# Nanobody variants against a PABC domain-containing protein

The target is a PABC domain-containing protein from Mesangiospermae.

Target sequence: MDNNNMPLPIGALASNLANTSPEQQRTMLGENLYPLVEKLEVESAAKVTGILLEMDQTEVLHLLASPEALEAKVAEAIDVLRSVAVGGAAEQLASLNLS

Starting nanobody, numbered sequentially: EVQLVESGGGVVQPGGSLRLSCAASGFIIGLNKMYWYRQAAGIERELIASISILGSTKYVDSVKGRFTISRDNSENTMYLQMNSLRAEDTGLYYCAKAPFQEFRVPGGETGVPDVWGQGTLVTVSS

A model of the two together, with the target as the first chain:
């Protein structure tokens, strides 16, 4: 299956990424991811998007093209964030931002 | 306190293998993006591999297919499996962590390490 069978925004995004710097690529991917993540998790969208952007670019593009894959990865990210809070590791999460 | 300690370096012949370990203390390794860097004499440290919070990995082209980054959250330890070693792989190997970063619209430089280990020496020589 070639790129022409992907949803229109994904195909155009993939083409544009080939012509941009790595910094711009992260921004472009994040700007496309953020509104989709926000529909799934309003309160933590910036944190979840940040987690997802640490993945390989090919994986991120797959998430943009597959709502089921995105939902699964968002749930994984939320579980990580919540396990820290539930497990009483909120202090450790805060301290990680200080060092 | 927050610390990273590397181990597993040594002398190995070309074509050989080594596994490096990076033991973390004072923070949860699975809640941070983690990196392996290396530094050859007279050269700046270079990023060679990274692993994200969700386990997504990246490698520089020179090690892709030969090196594998992994982690064991129950042991709070990250690993670098190095196969098919070459003389050019000789250097000090450092693990590092970055602070967690939310998505920022301007982008900027992300994944900047804030804590480093002391390094473990890998020497590939015949």
């Amino acid at each position: 299956m070639d790129n022409n069978n992907m949803p229109l925004p994904i195909g155009a995004l993939a083409s544009n990424l080939a012509n941009t710097s790595p910094e711009q690529q992260r921004t472009m991917l994040g700007e496309n991811l953020y509104p989709l993540v926000e529909k799934l998790e309003v309160e933590s969208a910036a944190k979840v998007t940040g987690i997802l952007l640490e993945m390989d670019q090919t994986e991120v593009l797959h998430l943009l093209a597959s709502p089921e894959a995105l939902e699964a990865k968002v749930a994984e990210a939320i579980d990580v964030l919540r396990s820290v809070a539930v497990g009483g590791a909120a202090e450790q999460l805060a301290s990680l931002n200080l060092s | 306190e927050v610390q990273l300690v590397e181990s597993g370096g040594g002398v190995v012949q070309p074509g050989g293998s080594l596994r490096l370990s990076c033991a973390a203390s004072g923070f949860i390794i699975g809640l941070n993006k983690m990196y392996w860097y290396r530094q050859a004499a007279g050269i700046e440290r270079e990023l060679i591999a990274s692993i994200s919070i969700l386990g997504s990995t990246k490698y520089v082209d020179s090690v892709k297919g030969r090196f594998t980054i992994s982690r064991d959250n129950s042991e709070n330890t990250m690993y670098l499996q190095m196969n098919s070693l070459r003389a050019e792989d000789t250097g000090l190997y450092y693990c590092a962590k970055a602070p967690f970063q939310e998505f920022r619209v301007p982008g900027g430089e992300t994944g900047v390490p804030d804590v480093w280990g002391q390094g473990t020496l890998v020497t590939v020589s015949s």

All structures and effects come from computing and comparing models of the complex, not from measurement.

## CDR3 beside target Lys47

The Phe100Leu mutation is predicted to help binding. Leucine keeps the ring's contacts with target Lys47 and Ile51 and adds Gly50, so a smaller hydrophobic group may fit this helix better. Binder Ile28 gains target Val84, while binder Glu102 loses its salt bridge to Lys47 and binder Thr110 leaves target Arg26. This variant becomes the parent sequence.

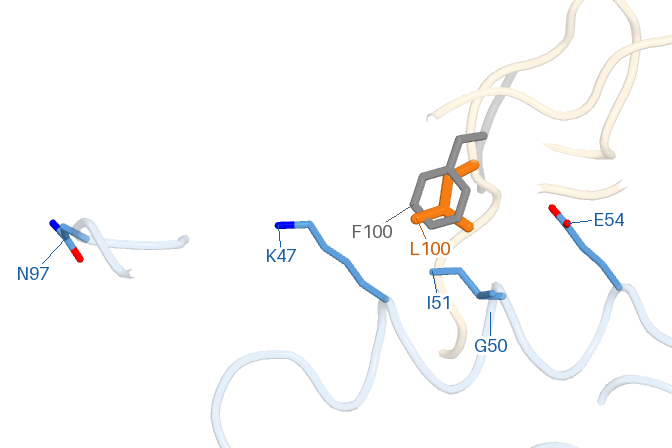
Phe100Leu near target Lys47, Gly50 and Ile51, with the old side chain gray, the new one orange and target residues blue. In every panel, a dashed line is a polar contact in that particular model; a bond that most other predictions lack is treated as absent in the text.

With Glu102Asp, the binder's modelled hold loosens. Glutamate lies against target Ala46 and Lys47, whereas the variant cannot be placed reliably. The charge is unchanged, which suggests that side-chain length matters.

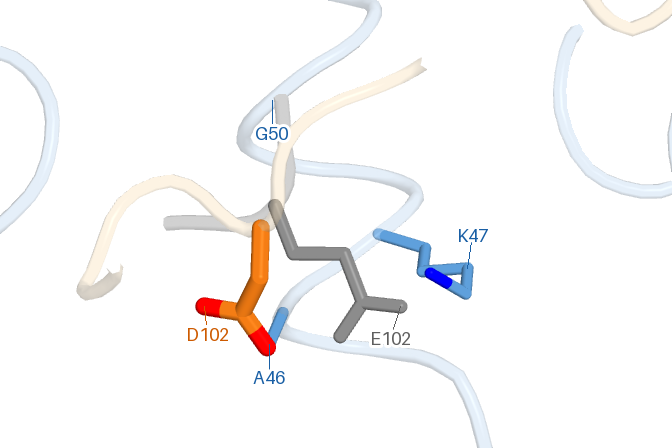
Glu102Asp beside target Ala46, Lys47 and Gly50.

## CDR1 and CDR2 around target Ile51 and Met55

Comparing Leu31Ile/Ile53Leu with the parent sequence, the prediction favors the parent. Binder residue 31 still meets target Val84. Residue 53 keeps target Ile51 but trades its packing and backbone hydrogen bond with Glu54 for contact with Val80, possibly a poor exchange. A salt bridge also forms from binder Lys33 to target Glu54, while another, from binder Lys58 to target Asp56, breaks.

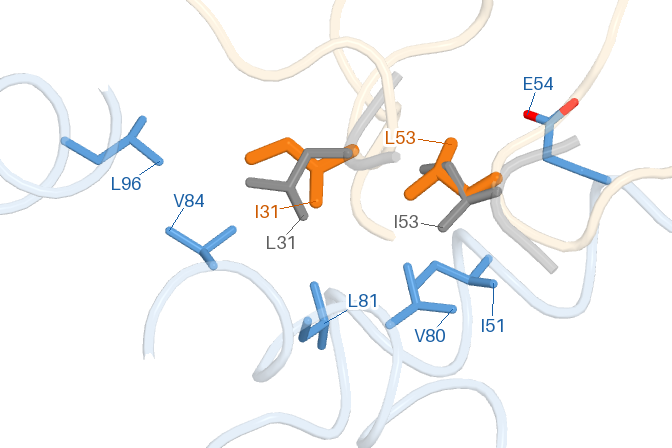
Leu31Ile/Ile53Leu among target Ile51, Glu54, Val80 and Val84.

Ser56Lys is computed to be roughly neutral for affinity. Serine only grazes target Met55 and Glu59, and lysine forms a salt bridge with Glu59. That pairing may barely repay the cost of shedding water, and the parent sequence stays.

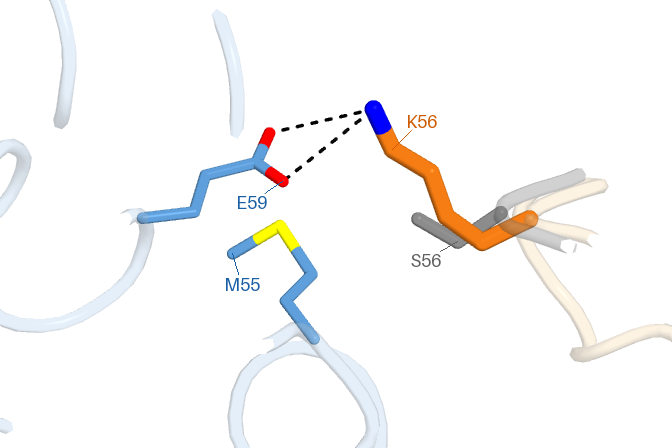
Ser56Lys next to target Met55 and Glu59.

## CDR3 along target Arg26 to Tyr34, and the other loops

If the binder takes on Gln101Tyr, its engagement is expected to suffer. Tyrosine still rests on target Arg26 but lacks the backbone hydrogen bond to it. It also reaches target Gly50, which binder Leu100 loses, so the ring may crowd its neighbor.

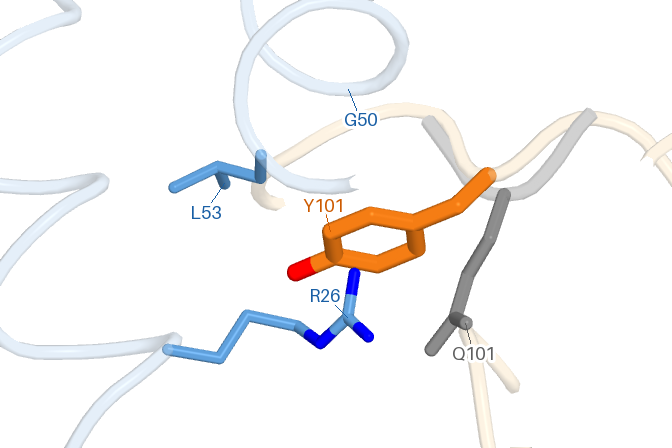
Gln101Tyr with target Arg26, Gly50 and Leu53.

The Gly30Ala/Phe103Met change hurts predicted binding. In the parent, binder Gly30 skims target Val80 and Val84. Binder Phe103 nestles among target Gly30, Glu31, Tyr34, Thr49 and Leu53, its backbone hydrogen-bonded to that of Ala46. The variant has no dependable placement; losing the ring is a plausible cause, though neither mutation is tested alone.

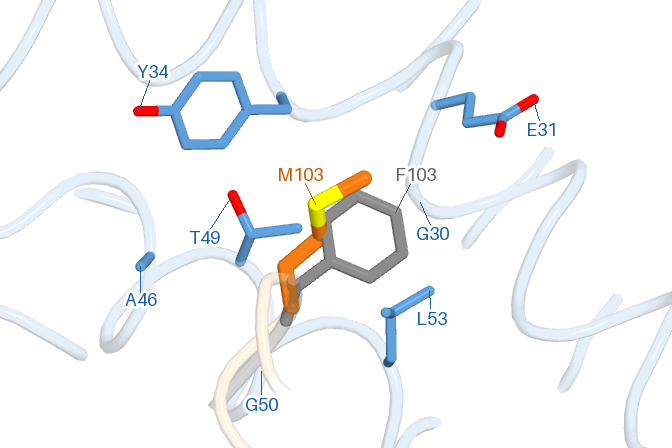
Phe103Met amid target Gly30, Glu31, Tyr34, Thr49 and Leu53.

With Ile53Val/Phe103Trp, the computed grip weakens. Valine retains isoleucine's contacts, and tryptophan adds packing against target Thr27 and Ala46. However, binder Leu100 loses target Gly50 and binder Gln101 its hydrogen bond to target Arg26, perhaps because the larger ring shifts the loop.

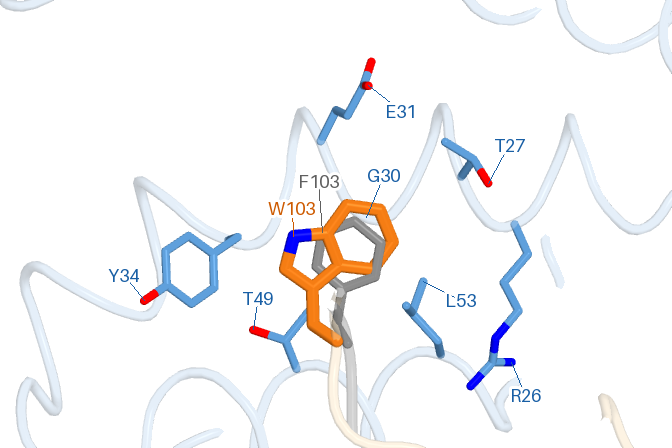
Phe103Trp amid target Thr27, Gly30, Glu31 and Tyr34.

Between Gly30Lys/Arg104Trp and the parent sequence, the parent has a large predicted advantage. The pair removes an arginine that forms a salt bridge with target Glu31 and leans on Tyr34, and adds a long, charged group where glycine approached target Val80 and Val84. Either could be costly, and the resulting model is too uncertain to show new contacts.

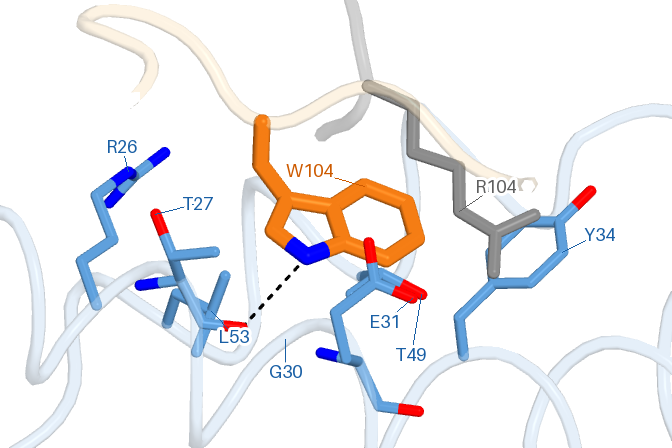
Arg104Trp near target Glu31 and Tyr34.

Ile28Val/Lys58Tyr is about neutral for modelled affinity and is not kept. Residue 28 goes from resting on target Val84 to brushing Val84 and Gly88. Residue 58 loses its salt bridge to target Asp56 and finds no lasting substitute, suggesting that both original contacts are dispensable.

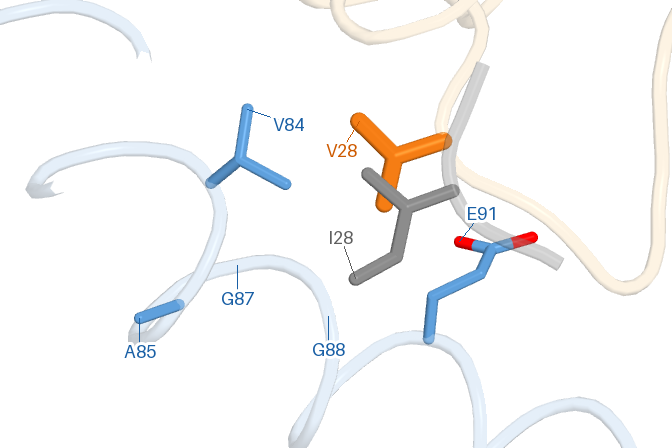
Ile28Val near target Val84 and Gly88.

Should the binder take on Lys58Asn/Arg104Trp, its engagement is predicted to be severely impaired. The side chains that pair with target Asp56 and Glu31 are both gone, and no trustworthy complex emerges. Since the previous trial tolerates losing Lys58, suspicion falls mainly on Trp104.

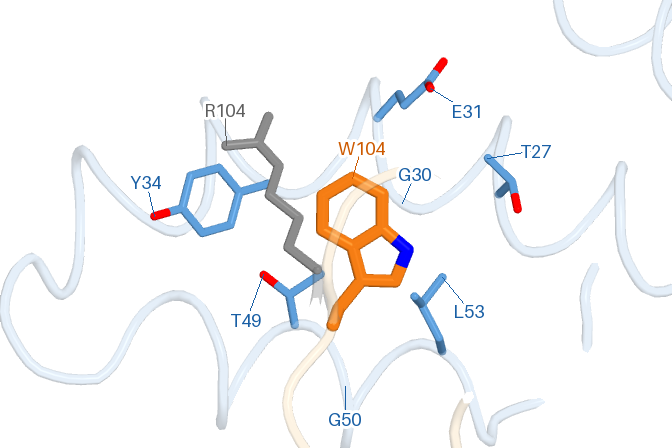
Arg104Trp with target Thr27, Glu31 and Tyr34.

The Leu54Val/Phe103Thr change greatly harms computed binding. Binder Leu54 ordinarily meets target Ile51, Glu76 and Ala77, while binder Phe103 fills the site between target Tyr34 and Leu53. The variant's position is unresolved, but its shorter, beta-branched side chains may underfill both sites.

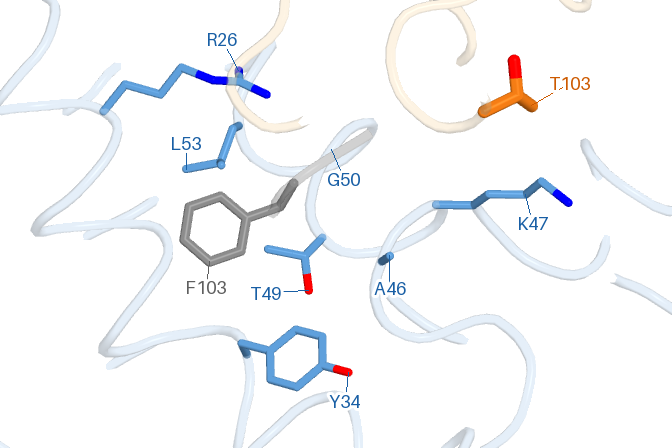
Phe103Thr, laid onto the parent's pose, near target Tyr34, Thr49 and Leu53.

With Ser52Ile/Phe103His, the predicted hold tightens greatly. Isoleucine keeps serine's contact with target Glu54 and adds Met55. Histidine preserves most of phenylalanine's contacts, giving up target Leu53 but hydrogen-bonding to target Glu31 and the backbone of target Gly30. Binder Glu102 and Thr110 regain their salt bridge to target Lys47 and contact with Arg26, respectively. Extra hydrophobic packing and a polar ring could both contribute, and both mutations enter the parent sequence.

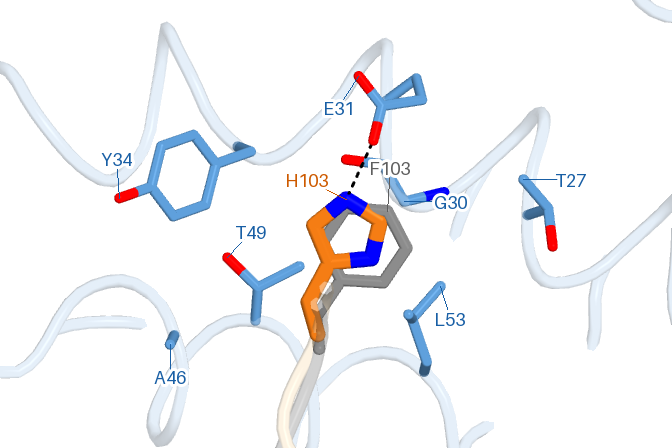
Phe103His among target Gly30, Glu31, Tyr34 and Ala46.

Setting Ile29Phe/Arg104Pro against the parent sequence, the modelled advantage goes to the variant. Residue 29 has no persistent target contact before or after. Proline keeps target Tyr34 without arginine's salt bridge to Glu31, so that bridge appears unnecessary here. Binder His103 exchanges target Tyr34 for Thr27 and gains a hydrogen bond to the Glu31 backbone. Binder Leu31 reaches target Leu81, and binder Thr110 leaves target Arg26. Proline may steady the loop, although Phe29 could act indirectly; both are carried forward.

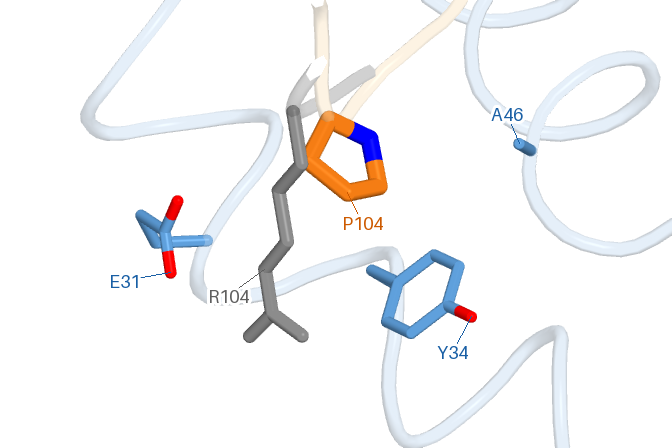
Arg104Pro beside target Glu31, Tyr34 and Ala46.

## The target's Ile51 helix and its surroundings

Ile52Ala/Ile53Lys sharply reduces predicted affinity. The two isoleucines cover target Ile51, Glu54 and Met55, and without them the binder finds no convincing fit. Alanine offers less packing surface, and lysine probably brings charge onto a partly hydrophobic patch.

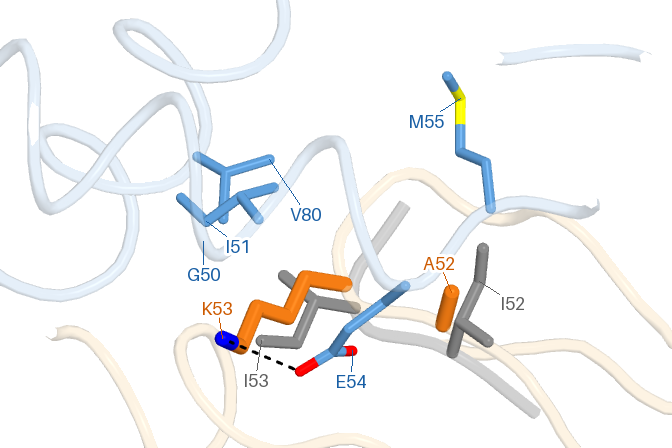
Ile52Ala/Ile53Lys facing target Ile51, Glu54 and Met55.

If the binder adopts Leu100Ser/His103Phe, weaker engagement is expected. Serine loses leucine's packing on target Lys47, Gly50 and Ile51. Phenylalanine occupies histidine's site without its hydrogen bonds to the backbone of target Gly30 and Glu31. The backbone hydrogen bond with target Arg26 also passes from binder Gln101 to Glu102. Either mutation could account for the decline.

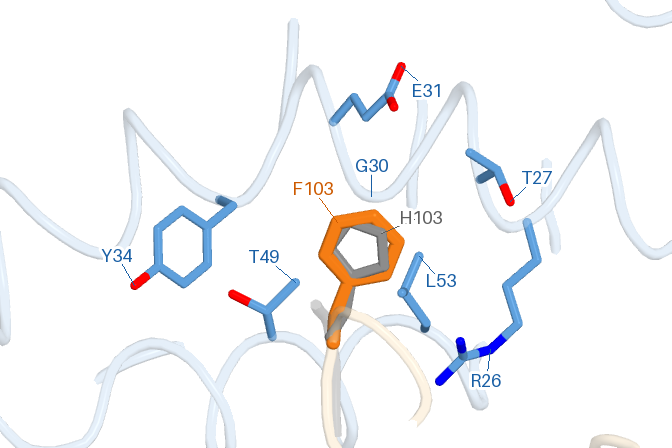
His103Phe among target Thr27, Gly30, Glu31 and Tyr34.

The Phe27Asn/Leu54Gly change badly hurts modelled binding. Glycine removes the side chain lying against target Ile51, Glu76 and Ala77, and the variant cannot be positioned with confidence. Binder Phe27 makes no stable target contact, but it may support the shape of CDR1.

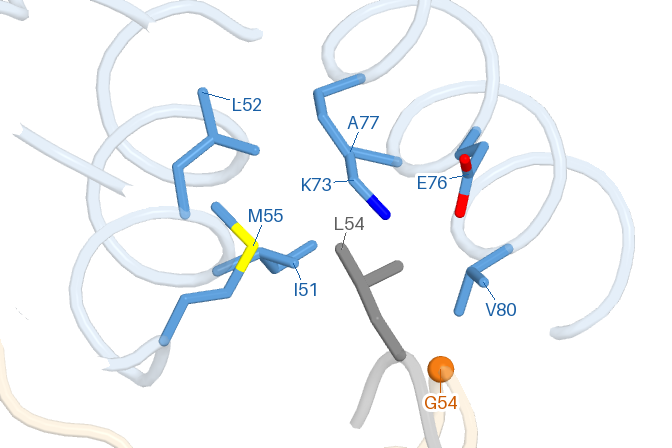
Leu54Gly, laid onto the parent's pose, near target Ile51, Glu76 and Ala77.

With Gln101Glu/Pro104Met, the computed hold slackens. Glutamate keeps the backbone hydrogen bond to target Arg26 but not the packing, and methionine loses proline's contact with target Tyr34. Binder His103 picks up Tyr34 while losing target Thr27, Leu53 and its bond to the Glu31 backbone, suggesting a less favorable seating of CDR3.

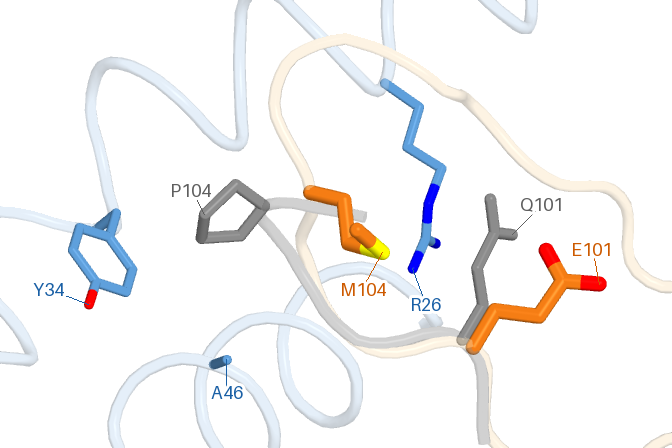
Gln101Glu/Pro104Met with target Arg26, Tyr34 and Ala46.

For Gly26Ser/Ile53Val versus the parent sequence, predicted binding favors the parent. Residue 26, previously without steady contact, just reaches target Glu91. Valine keeps isoleucine's interactions with target Ile51 and Glu54 and adds Val80. These contacts do not explain the loss.

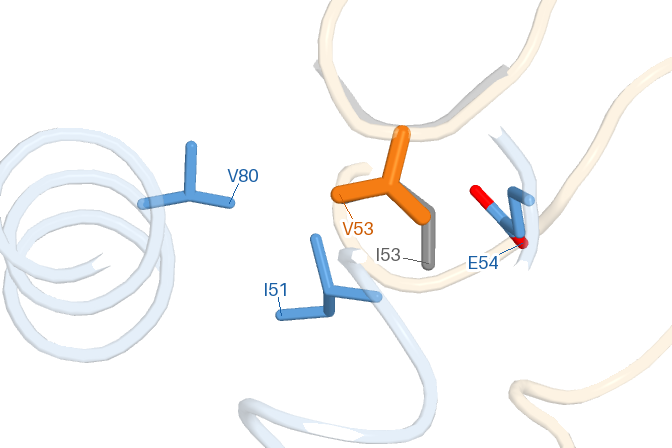
Ile53Val beside target Ile51, Glu54 and Val80.

## The whole interface

The best design carries Ile29Phe/Ser52Ile/Phe100Leu/Phe103His/Arg104Pro. Its interface is modelled with confidence, and it is predicted to bind far better than the starting nanobody.

Final sequence: EVQLVESGGGVVQPGGSLRLSCAASGFIFGLNKMYWYRQAAGIERELIASIIILGSTKYVDSVKGRFTISRDNSENTMYLQMNSLRAEDTGLYYCAKAPLQEHPVPGGETGVPDVWGQGTLVTVSS

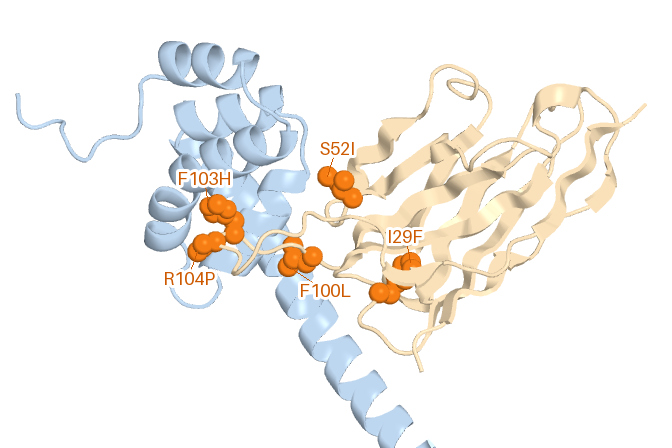
The final complex, with the target pale blue, the binder pale orange and side chains that differ from the start as orange spheres.

The predictions favor aliphatic side chains at binder positions 52, 53, 54 and 100, covering the target from Lys47 to Met55 around Ile51. In CDR3 they prefer Gln101 against target Arg26 and the full length of Glu102 beside target Lys47. The best combination places a compact, hydrogen-bonding histidine at 103, against target Gly30 and Glu31, followed by a proline on target Tyr34, although neither is tested alone. Binder Leu31 adds hydrophobic contact with target Leu81 and Val84, while salt bridges from binder positions 56 and 58 seem to matter little.

The predictions disfavor tyrosine at 101 and aspartate at 102. On the evidence of paired mutations only, they also argue against replacing Ile53, shrinking Leu54, and using serine at 100, methionine, threonine or tryptophan at 103, or tryptophan or methionine at 104.